# Recognition of IFT25 by a designed minibinder

Intraflagellar transport protein 25 homolog (IFT25) belongs to the machinery that moves cargo along cilia. The site considered here consists mostly of loops around a small patch of strand. It offers aromatic side chains (F38, Y67, F126), histidines (H25, H125) and acidic groups (E97, D124).

Target sequence: MRATDWCLSSAGAALVLATSSDEQHPAENVVDGSSETFWTTTGMFPQEFIIGFPKCVKISKVAIQSYLVRTLRIERSVSEDPVGFEECIEKDLEHTEGQLQKEEFPLPEFQATYLRFIIKSAFDHFVSVHRVMAEGTAENA

Starting binder, 90 residues: MKKYFTFDGEELLLDIHQIMDKLFYIRVFDAKTGEKVASLLAESKKSIEDTADDNIEPFPEIIEIYENGTRAKQVITKNGNIFNIYPKHQ

Computed backbone of the complex, before any changes:
Amino acid sequence: MRATDWCLSSAGAALVLATSSDEQHPAENVVDGSSETFWTTTGMFPQEFIIGFPKCVKISKVAIQSYLVRTLRIERSVSEDPVGFEECIEKDLEHTEGQLQKEEFPLPEFQATYLRFIIKSAFDHFVSVHRVMAEGTAENA
Amino acid sequence: MKKYFTFDGEELLLDIHQIMDKLFYIRVFDAKTGEKVASLLAESKKSIEDTADDNIEPFPEIIEIYENGTRAKQVITKNGNIFNIYPKHQ
């Protein structure tokens, strides 16, 4: 089976929640497949967003393209609703001035109907998130 | 890239980093104290037909403007991006 990126709106991903709103840079930009668009935070940390999948999927790799993110926590849920989140990883990201952060998280295979990205801290008073990716195979229905 | 400017008797340092083709991270510092007075992401205002050498040049043009009675410095890059730096509010 080919690996699929479940974090694309074209694959049915939906932006369920974001804790801050910027009309010029909405959170839906995270799932459009383009690094040129981005969500930017407009409030105090922590900030978070939640991506919902059209069904329960298997995920073996998560990745993020961002700028200024310091501490990132990733959680998952297998519930029908965005509740009951369990930690996948918490990590301090590398920051190099003038370079987009491109981080991959090798994780044991897990199931999810929701992924939750929590930005606990940043290198400035805001961050940008350009894209997230969750690679895996669909569960056979 | 760094550029020094004088604005209304105050000396400022612009610290500009290109992070993508049309996206820049800009911090503005008070040159005397080293205090950061602003930071922002700046997007290119040029059309998508801009050339591959459409990066912001190191030394953008800076002019003084008045906007609604507030003095500001307007930075105009060689690729046509425009952004304003306003005086720090107390």
């Amino acid at each position: 089976m080919r690996a699929t990126d479940w974090c694309l709106s074209s694959a049915g991903a939906a932006l369920v929640l974001a804790t801050s709103s910027d009309e010029q840079h909405p959170a839906e930009n995270v799932v459009d497949g383009s690094s040129e668009t981005f969500w930017t935070t407009t409030g105090m940390f922590p900030q978070e967003f939640i991506i919902g999948f059209p069904k329960c999927v298997k995920i073996s790799k998560v990745a993020i393209q961002s700028y200024l993110v310091r501490t990132l926590r990733i959680e998952r849920s297998v519930s029908e609703d965005p509740v009951g989140f369990e930690e996948c990883i918490e990590k301090d990201l590398e920051h190099t001035e003038g370079q987009l952060q491109k981080e991959e998280f090798p994780l044991p295979e897990f199931q999810a109907t929701y992924l939750r990205f929590i930005i606990k801290s940043a290198f400035d008073h805001f961050v940008s998130v350009h894209r997230v990716m969750a690679e895996g195979t669909a569960e056979n229905a | 890239m760094k550029k020094y400017f004088t604005f209304d008797g105050e000396e400022l340092l612009l610290d500009i980093h290109q992070i993508m083709d049309k996206l820049f991270y800009i911090r503005v510092f008070d040159a005397k104290t080293g205090e950061k007075v602003a930071s922002l992401l700046a997007e290119s205002k040029k059309s998508i037909e801009d050339t591959a050498d459409d990066n912001i040049e190191p030394f953008p043009e800076i002019i003084e403007i008045y906007e609604n009675g507030t003095r500001a410095k307007q930075v105009i890059t060689k690729n046509g991006n425009i952004f304003n730096i306003y005086p720090k509010h107390q």

All structures and binding changes described here are computed, not measured. Each mutant is compared with the working design, the best binder so far. Mutated positions always belong to the binder, and the residues they contact belong to the target.

## L23M, L40Q and E43R

These positions lie on binder strands 3 and 4. L23 and E43 rest against target F38, E43 also hydrogen-bonds to H25, and L40 grazes F126. The mutant's predicted affinity falls far below that of the starting design, and no reliable binding pose emerges. Reversing the charge beside H25 is a plausible cause, but the three mutations cannot be separated.

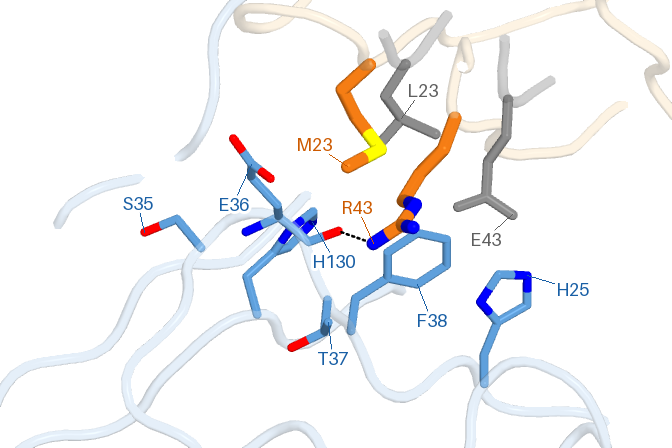
L23M and E43R near target H25, F38 and H130, with old side chains gray, new ones orange and target residues blue. Here and below, any dashes link polar atoms that lie close in one sampled model; the text goes by what most predictions agree on, which may be fewer bonds.

## I19V

I19, on strand 2, lies against target Y67 and G98. Swap in valine and the binder is predicted to bind much as before. V19 keeps Y67 and touches L100 in place of G98, so the smaller branched side chain apparently covers this patch adequately. Isoleucine stays.

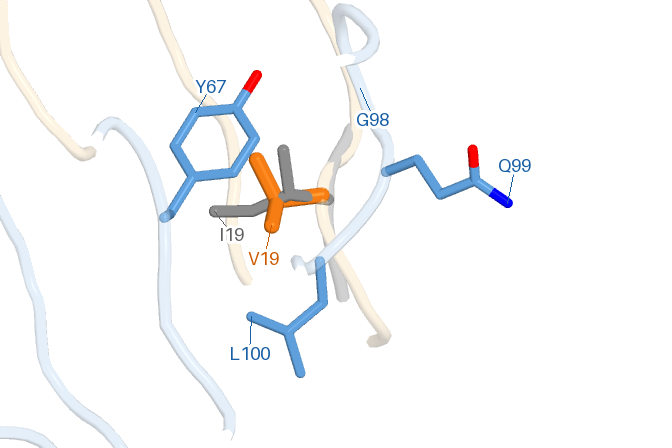
I19V beside target Y67, G98 and L100.

## L41Q

L41, on strand 4, sits against the rings of target F38 and F126. In the model, glutamine here makes little difference to binding. Q41 keeps F126, gives up F38 and hydrogen-bonds to S128, while binder I19 loses G98. The polar contact may offset the lost packing. The mutation is not retained.

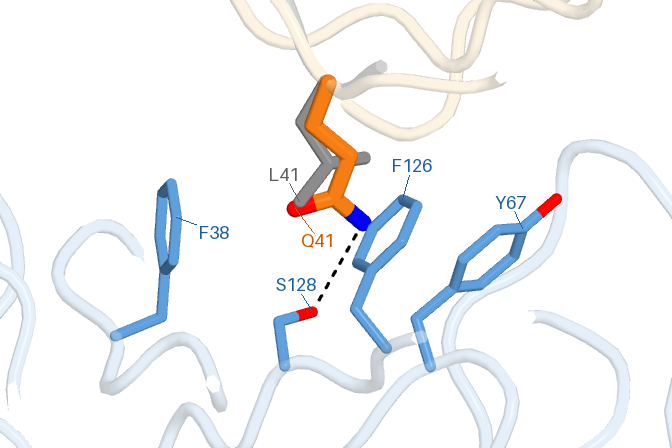
L41Q among target F38, F126 and S128.

## I19V, Y25V and L41F

Alongside I19 and L41, this mutant alters Y25 on strand 3, which contacts target Y67, L68, D124 and F126 and hydrogen-bonds to D124. In silico, affinity declines sharply, and the complex has no dependable pose. Since I19V is tolerated alone, suspicion falls on removing the tyrosine's ring and hydroxyl, crowding position 41, or both.

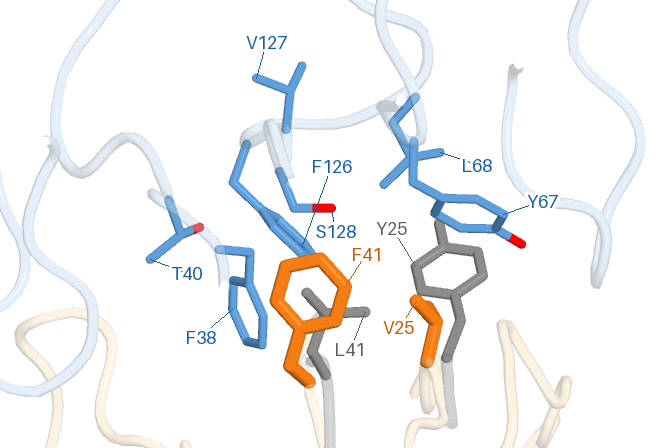
L41F and Y25V near target F38, Y67, L68 and F126.

## D21P, D30N and K73S

D21 lies in a loop, D30 on strand 3 and K73 on strand 5, and none touches the target consistently. Versus the working design, this mutant is predicted to be the stronger binder, and it becomes the new working design. The new residues also lack steady contacts, so the interface does not explain the gain. Proline might stiffen the loop between binder M20 and L23, but its effect is not isolated.

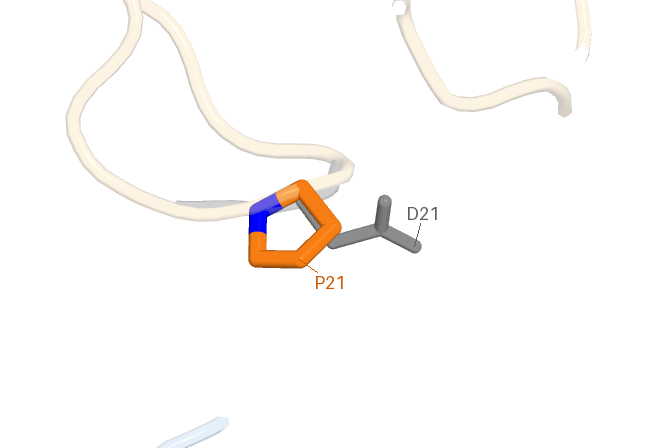
D21P, with no target residue close enough to be drawn.

## Q18E, R27K, I82T and K88Y

Q18 on strand 2 brushes target G98, and R27 on strand 3 brushes E97. I82 on strand 6 and the loop residue K88 have no steady partner. Predicted affinity after these mutations is essentially unchanged. K27 forms a salt bridge with E97 and Y88 meets H125, but binder D15 now lies near the like-charged E97. Attraction and repulsion may cancel, and the set is left behind.

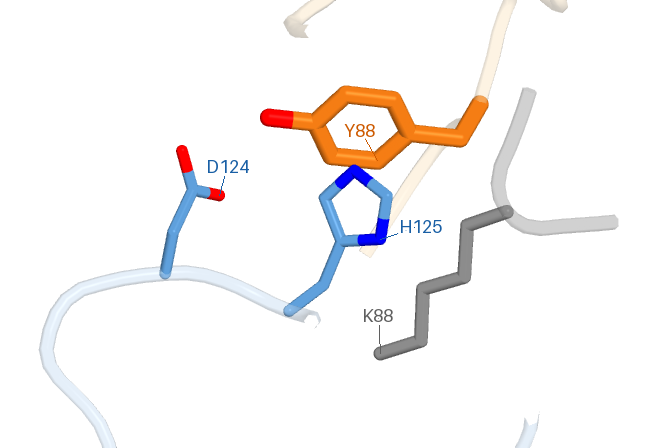
K88Y near target D124 and H125, with the old binder superposed on the new pose.

## I19V in the new background

I19 still contacts target Y67 and G98. With valine there, computed affinity again matches the working design. V19 touches Y67 and L100, binder M20 also reaches L100, and binder L41 loses F38. Packing seems to be redistributed without net benefit, so isoleucine remains.

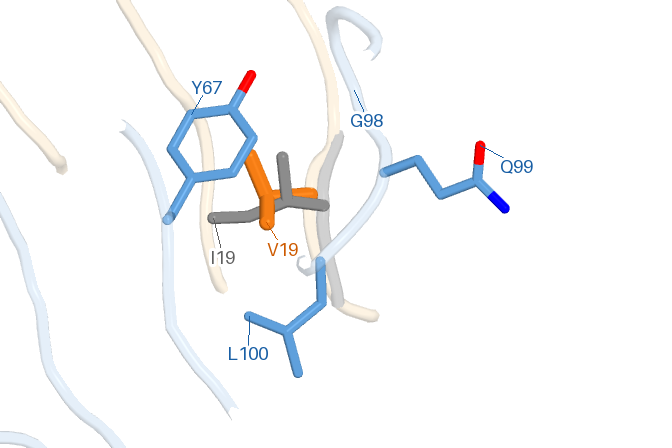
I19V with target Y67, G98 and L100.

## I19L, L40I and L41V

I19 contacts target Y67 and G98, L40 grazes F126, and L41 lies against F38 and F126. Swap in these close relatives and the binder is predicted to be much weaker, with no convincing pose. All three remain hydrophobic, which suggests that shape and branching matter somewhere in this group.

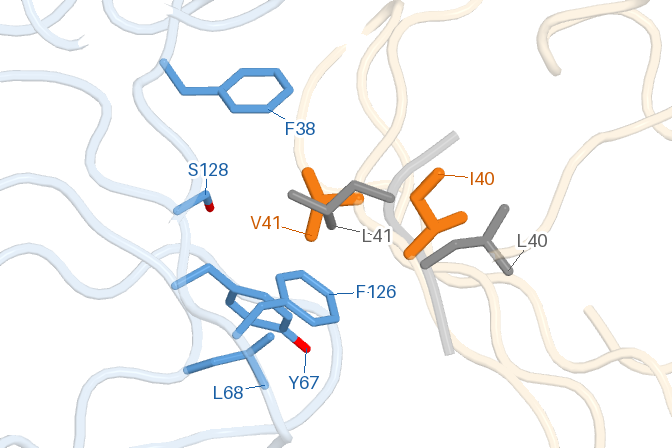
L41V and L40I near target F38, Y67 and F126.

## L23V, S39Q and P87H

L23 rests on target F38, S39 on strand 4 hydrogen-bonds to D124 and H125, and the loop residue P87 skims H125. By the model's account, the combination is a large loss for binding, and its docking is unresolved. Glutamine may be too long for serine's close hydrogen bonds, or valine too short for F38.

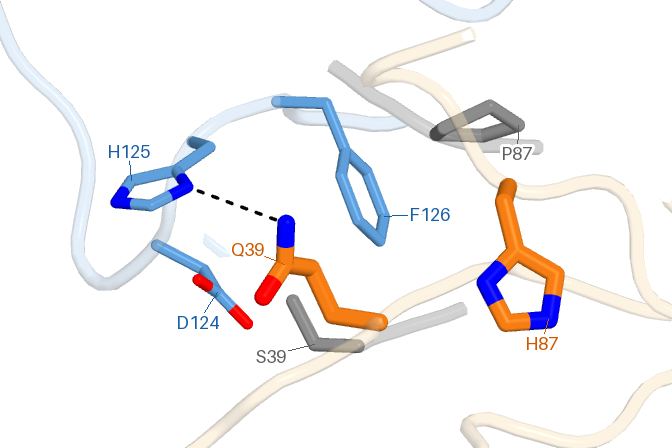
S39Q and P87H beside target D124, H125 and F126.

## K3R, A38M, T51V and V75F

These residues, on strand 1, strand 4, helix 1 and strand 5 respectively, make no steady target contact. In silico, affinity improves over the working design, and all four mutations are carried forward. The replacements stay out of the interface, although binder M20 gains contact with target L100. Three add hydrophobic character and may firm up the binder's fold, but none can be credited individually.

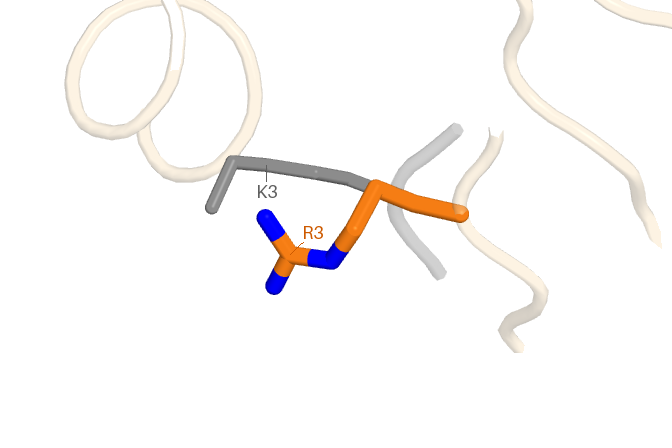
K3R, with no target residue near enough to appear.

## Y25Q, R27G and L41Q

Y25 contacts target Y67, L68 and F126 and hydrogen-bonds to D124. R27 now forms a salt bridge with E97, and L41 meets F38 and F126. Versus the working design, the mutant is predicted to be far weaker, and it cannot be placed reliably. L41Q alone was tolerated earlier, which points toward the loss of the aromatic ring at 25 or the arginine at 27. Glycine may also loosen the strand.

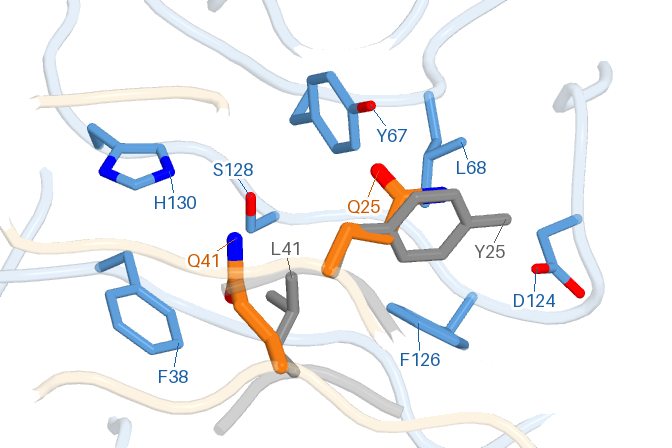
Y25Q and L41Q near target F38, Y67, D124 and F126, with the mutant superposed on the earlier design's pose.

## L23K, R27Q, K36R and L40A

L23 lies on target F38 and L40 grazes F126, while R27 and the loop residue K36 form salt bridges with E97 and D124, respectively. Predicted affinity after these mutations is greatly reduced, with no trustworthy pose. K36R preserves charge, so likelier causes are a charge introduced beside F38, a neutral residue facing E97, or lost bulk at 40.

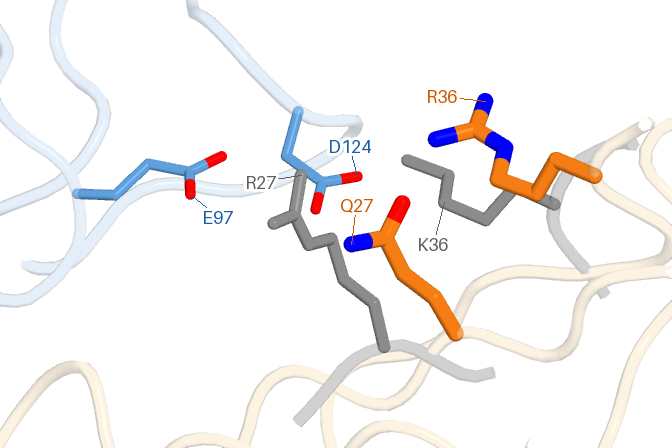
K36R and R27Q near target D124 and E97, with the mutant laid over the earlier design's pose.

## N55F

N55, on helix 1, has no steady target contact. With phenylalanine there, computed affinity rises far above that of the working design, and the mutation is adopted. F55 has no steady contact either, yet the interface widens. Binder Y66 meets target H125, binder R71 forms a salt bridge with target E23, and binder A72 touches target D22. Binder S39 loses its hydrogen bond to H125. The ring plausibly packs within the binder and positions residues 66 to 72 against the target.

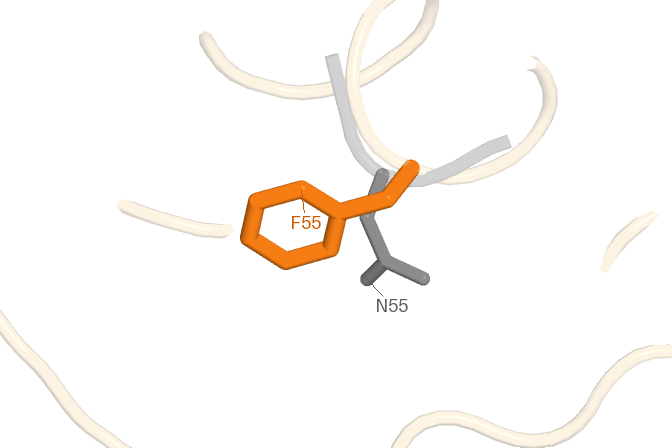
N55F, with no target residue within drawing distance.

## I19L, L23M, R27T and L40F

I19 contacts target Y67 and G98, L23 rests on F38, R27 pairs with E97, and L40 grazes F126. Swap in these four and the modelled binder ends up much weaker. L19 adds L100 and M23 adds H130 to their contacts, while F40 still only grazes F126. However, T27 leaves E97, binder R71 loses target E23, and binder Q90 loses target T42. The extra packing apparently cannot repay the broken salt bridges.

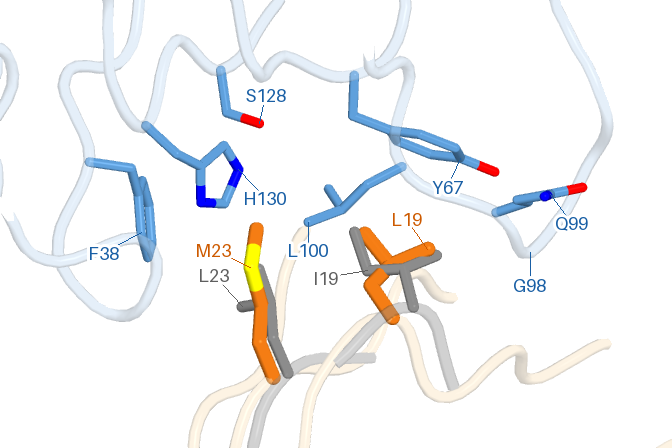
I19L and L23M near target F38, Y67, L100 and H130.

## L23I, Y25W, Q74R and Y86D

L23 and Y25 hold their contacts around target F38 and Y67, and Q74 on strand 5 touches target Q24. The loop residue Y86 lies against target D22, T40 and F126, hydrogen-bonding to T40 and, through the backbone, to H125. The prediction is a heavy loss for binding.

I23 keeps F38 and adds E36. W25 keeps Y67 and L68 but trades F126 and the D124 hydrogen bond for H95 and E97. R74 and D86 lose steady contact, and binder M20, Y66 and R71 part from target L100, H125 and E23, respectively. A new backbone hydrogen bond between binder S39 and H125 seems small compensation. Replacing the two tyrosines is the likeliest cause, especially as D86 puts an acid where Y86 met the acidic D22.

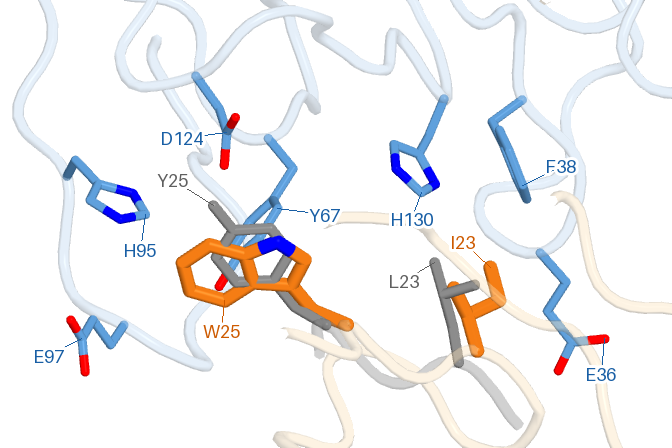
Y25W and L23I near target F38, Y67, H95, E97 and D124.

## R27L, L40F and K88E

R27 pairs with target E97, L40 grazes F126, and K88 has no steady partner. In silico, affinity declines steeply relative to the working design. L27 and E88 make no steady contact, and F40 only skims F126. Binder S39 gains hydrogen bonds to H125, but binder Y66, R71 and A72 lose target H125, E23 and D22. Losing positive charge near an acidic surface may contribute, as may a bulkier residue at 40 distorting the binder.

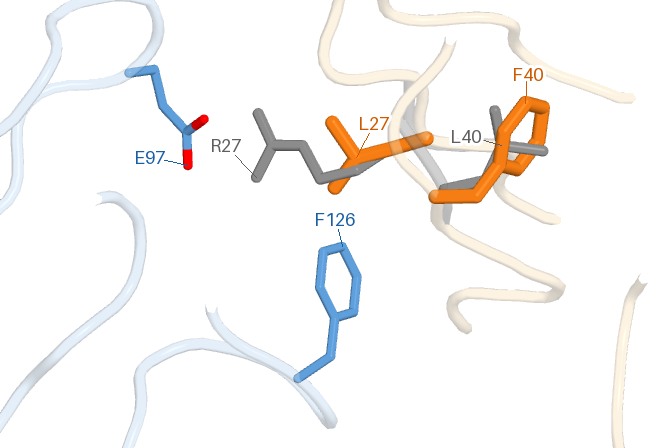
R27L and L40F beside target E97 and F126.

## The resulting design

The best design overall is the N55F mutant, which also carries K3R, D21P, D30N, A38M, T51V, K73S and V75F. It is predicted to bind far better than the starting design, through a confidently modelled interface.

Final sequence: MKRYFTFDGEELLLDIHQIMPKLFYIRVFNAKTGEKVMSLLAESKKSIEDVADDFIEPFPEIIEIYENGTRASQFITKNGNIFNIYPKHQ

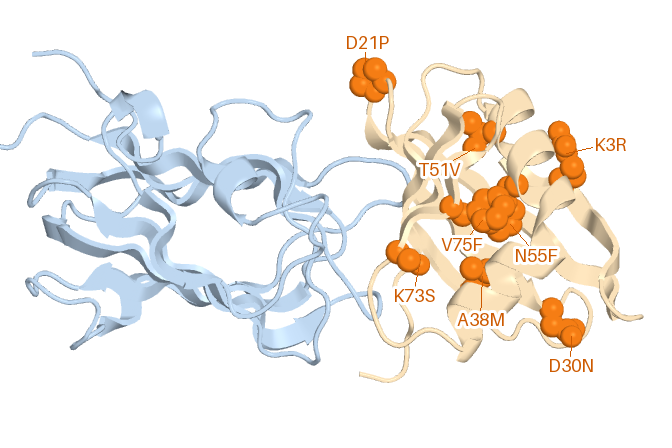
The final complex, with the target pale blue, the binder pale orange and side chains that differ from the start as orange spheres.

## What IFT25 asks of a binder

The predictions favor hydrophobic side chains on the binder's strands facing the target's aromatic patch. Isoleucine or valine at 19 suits Y67, and leucine at 23 suits F38. At 41, leucine covers F38 and F126, although glutamine serves about as well. Y25 combines ring packing with a hydrogen bond to D124, and Y86 does likewise with T40.

Around this patch, the models favor positive side chains facing target acids: arginine or lysine at 27 for E97, K36 for D124 and R71 for E23. S39 and E43 supply hydrogen bonds to D124 and H25.

The changes to avoid are replacing L23, Y25 or L40 and removing the positive charge at 27. Every such mutant is predicted to be far weaker, though each carries several mutations, so individual blame is uncertain. All the predicted gains come from positions without steady target contact, most clearly phenylalanine at 55. The predictions therefore favor preserving the contact residues while adjusting the scaffold that presents them.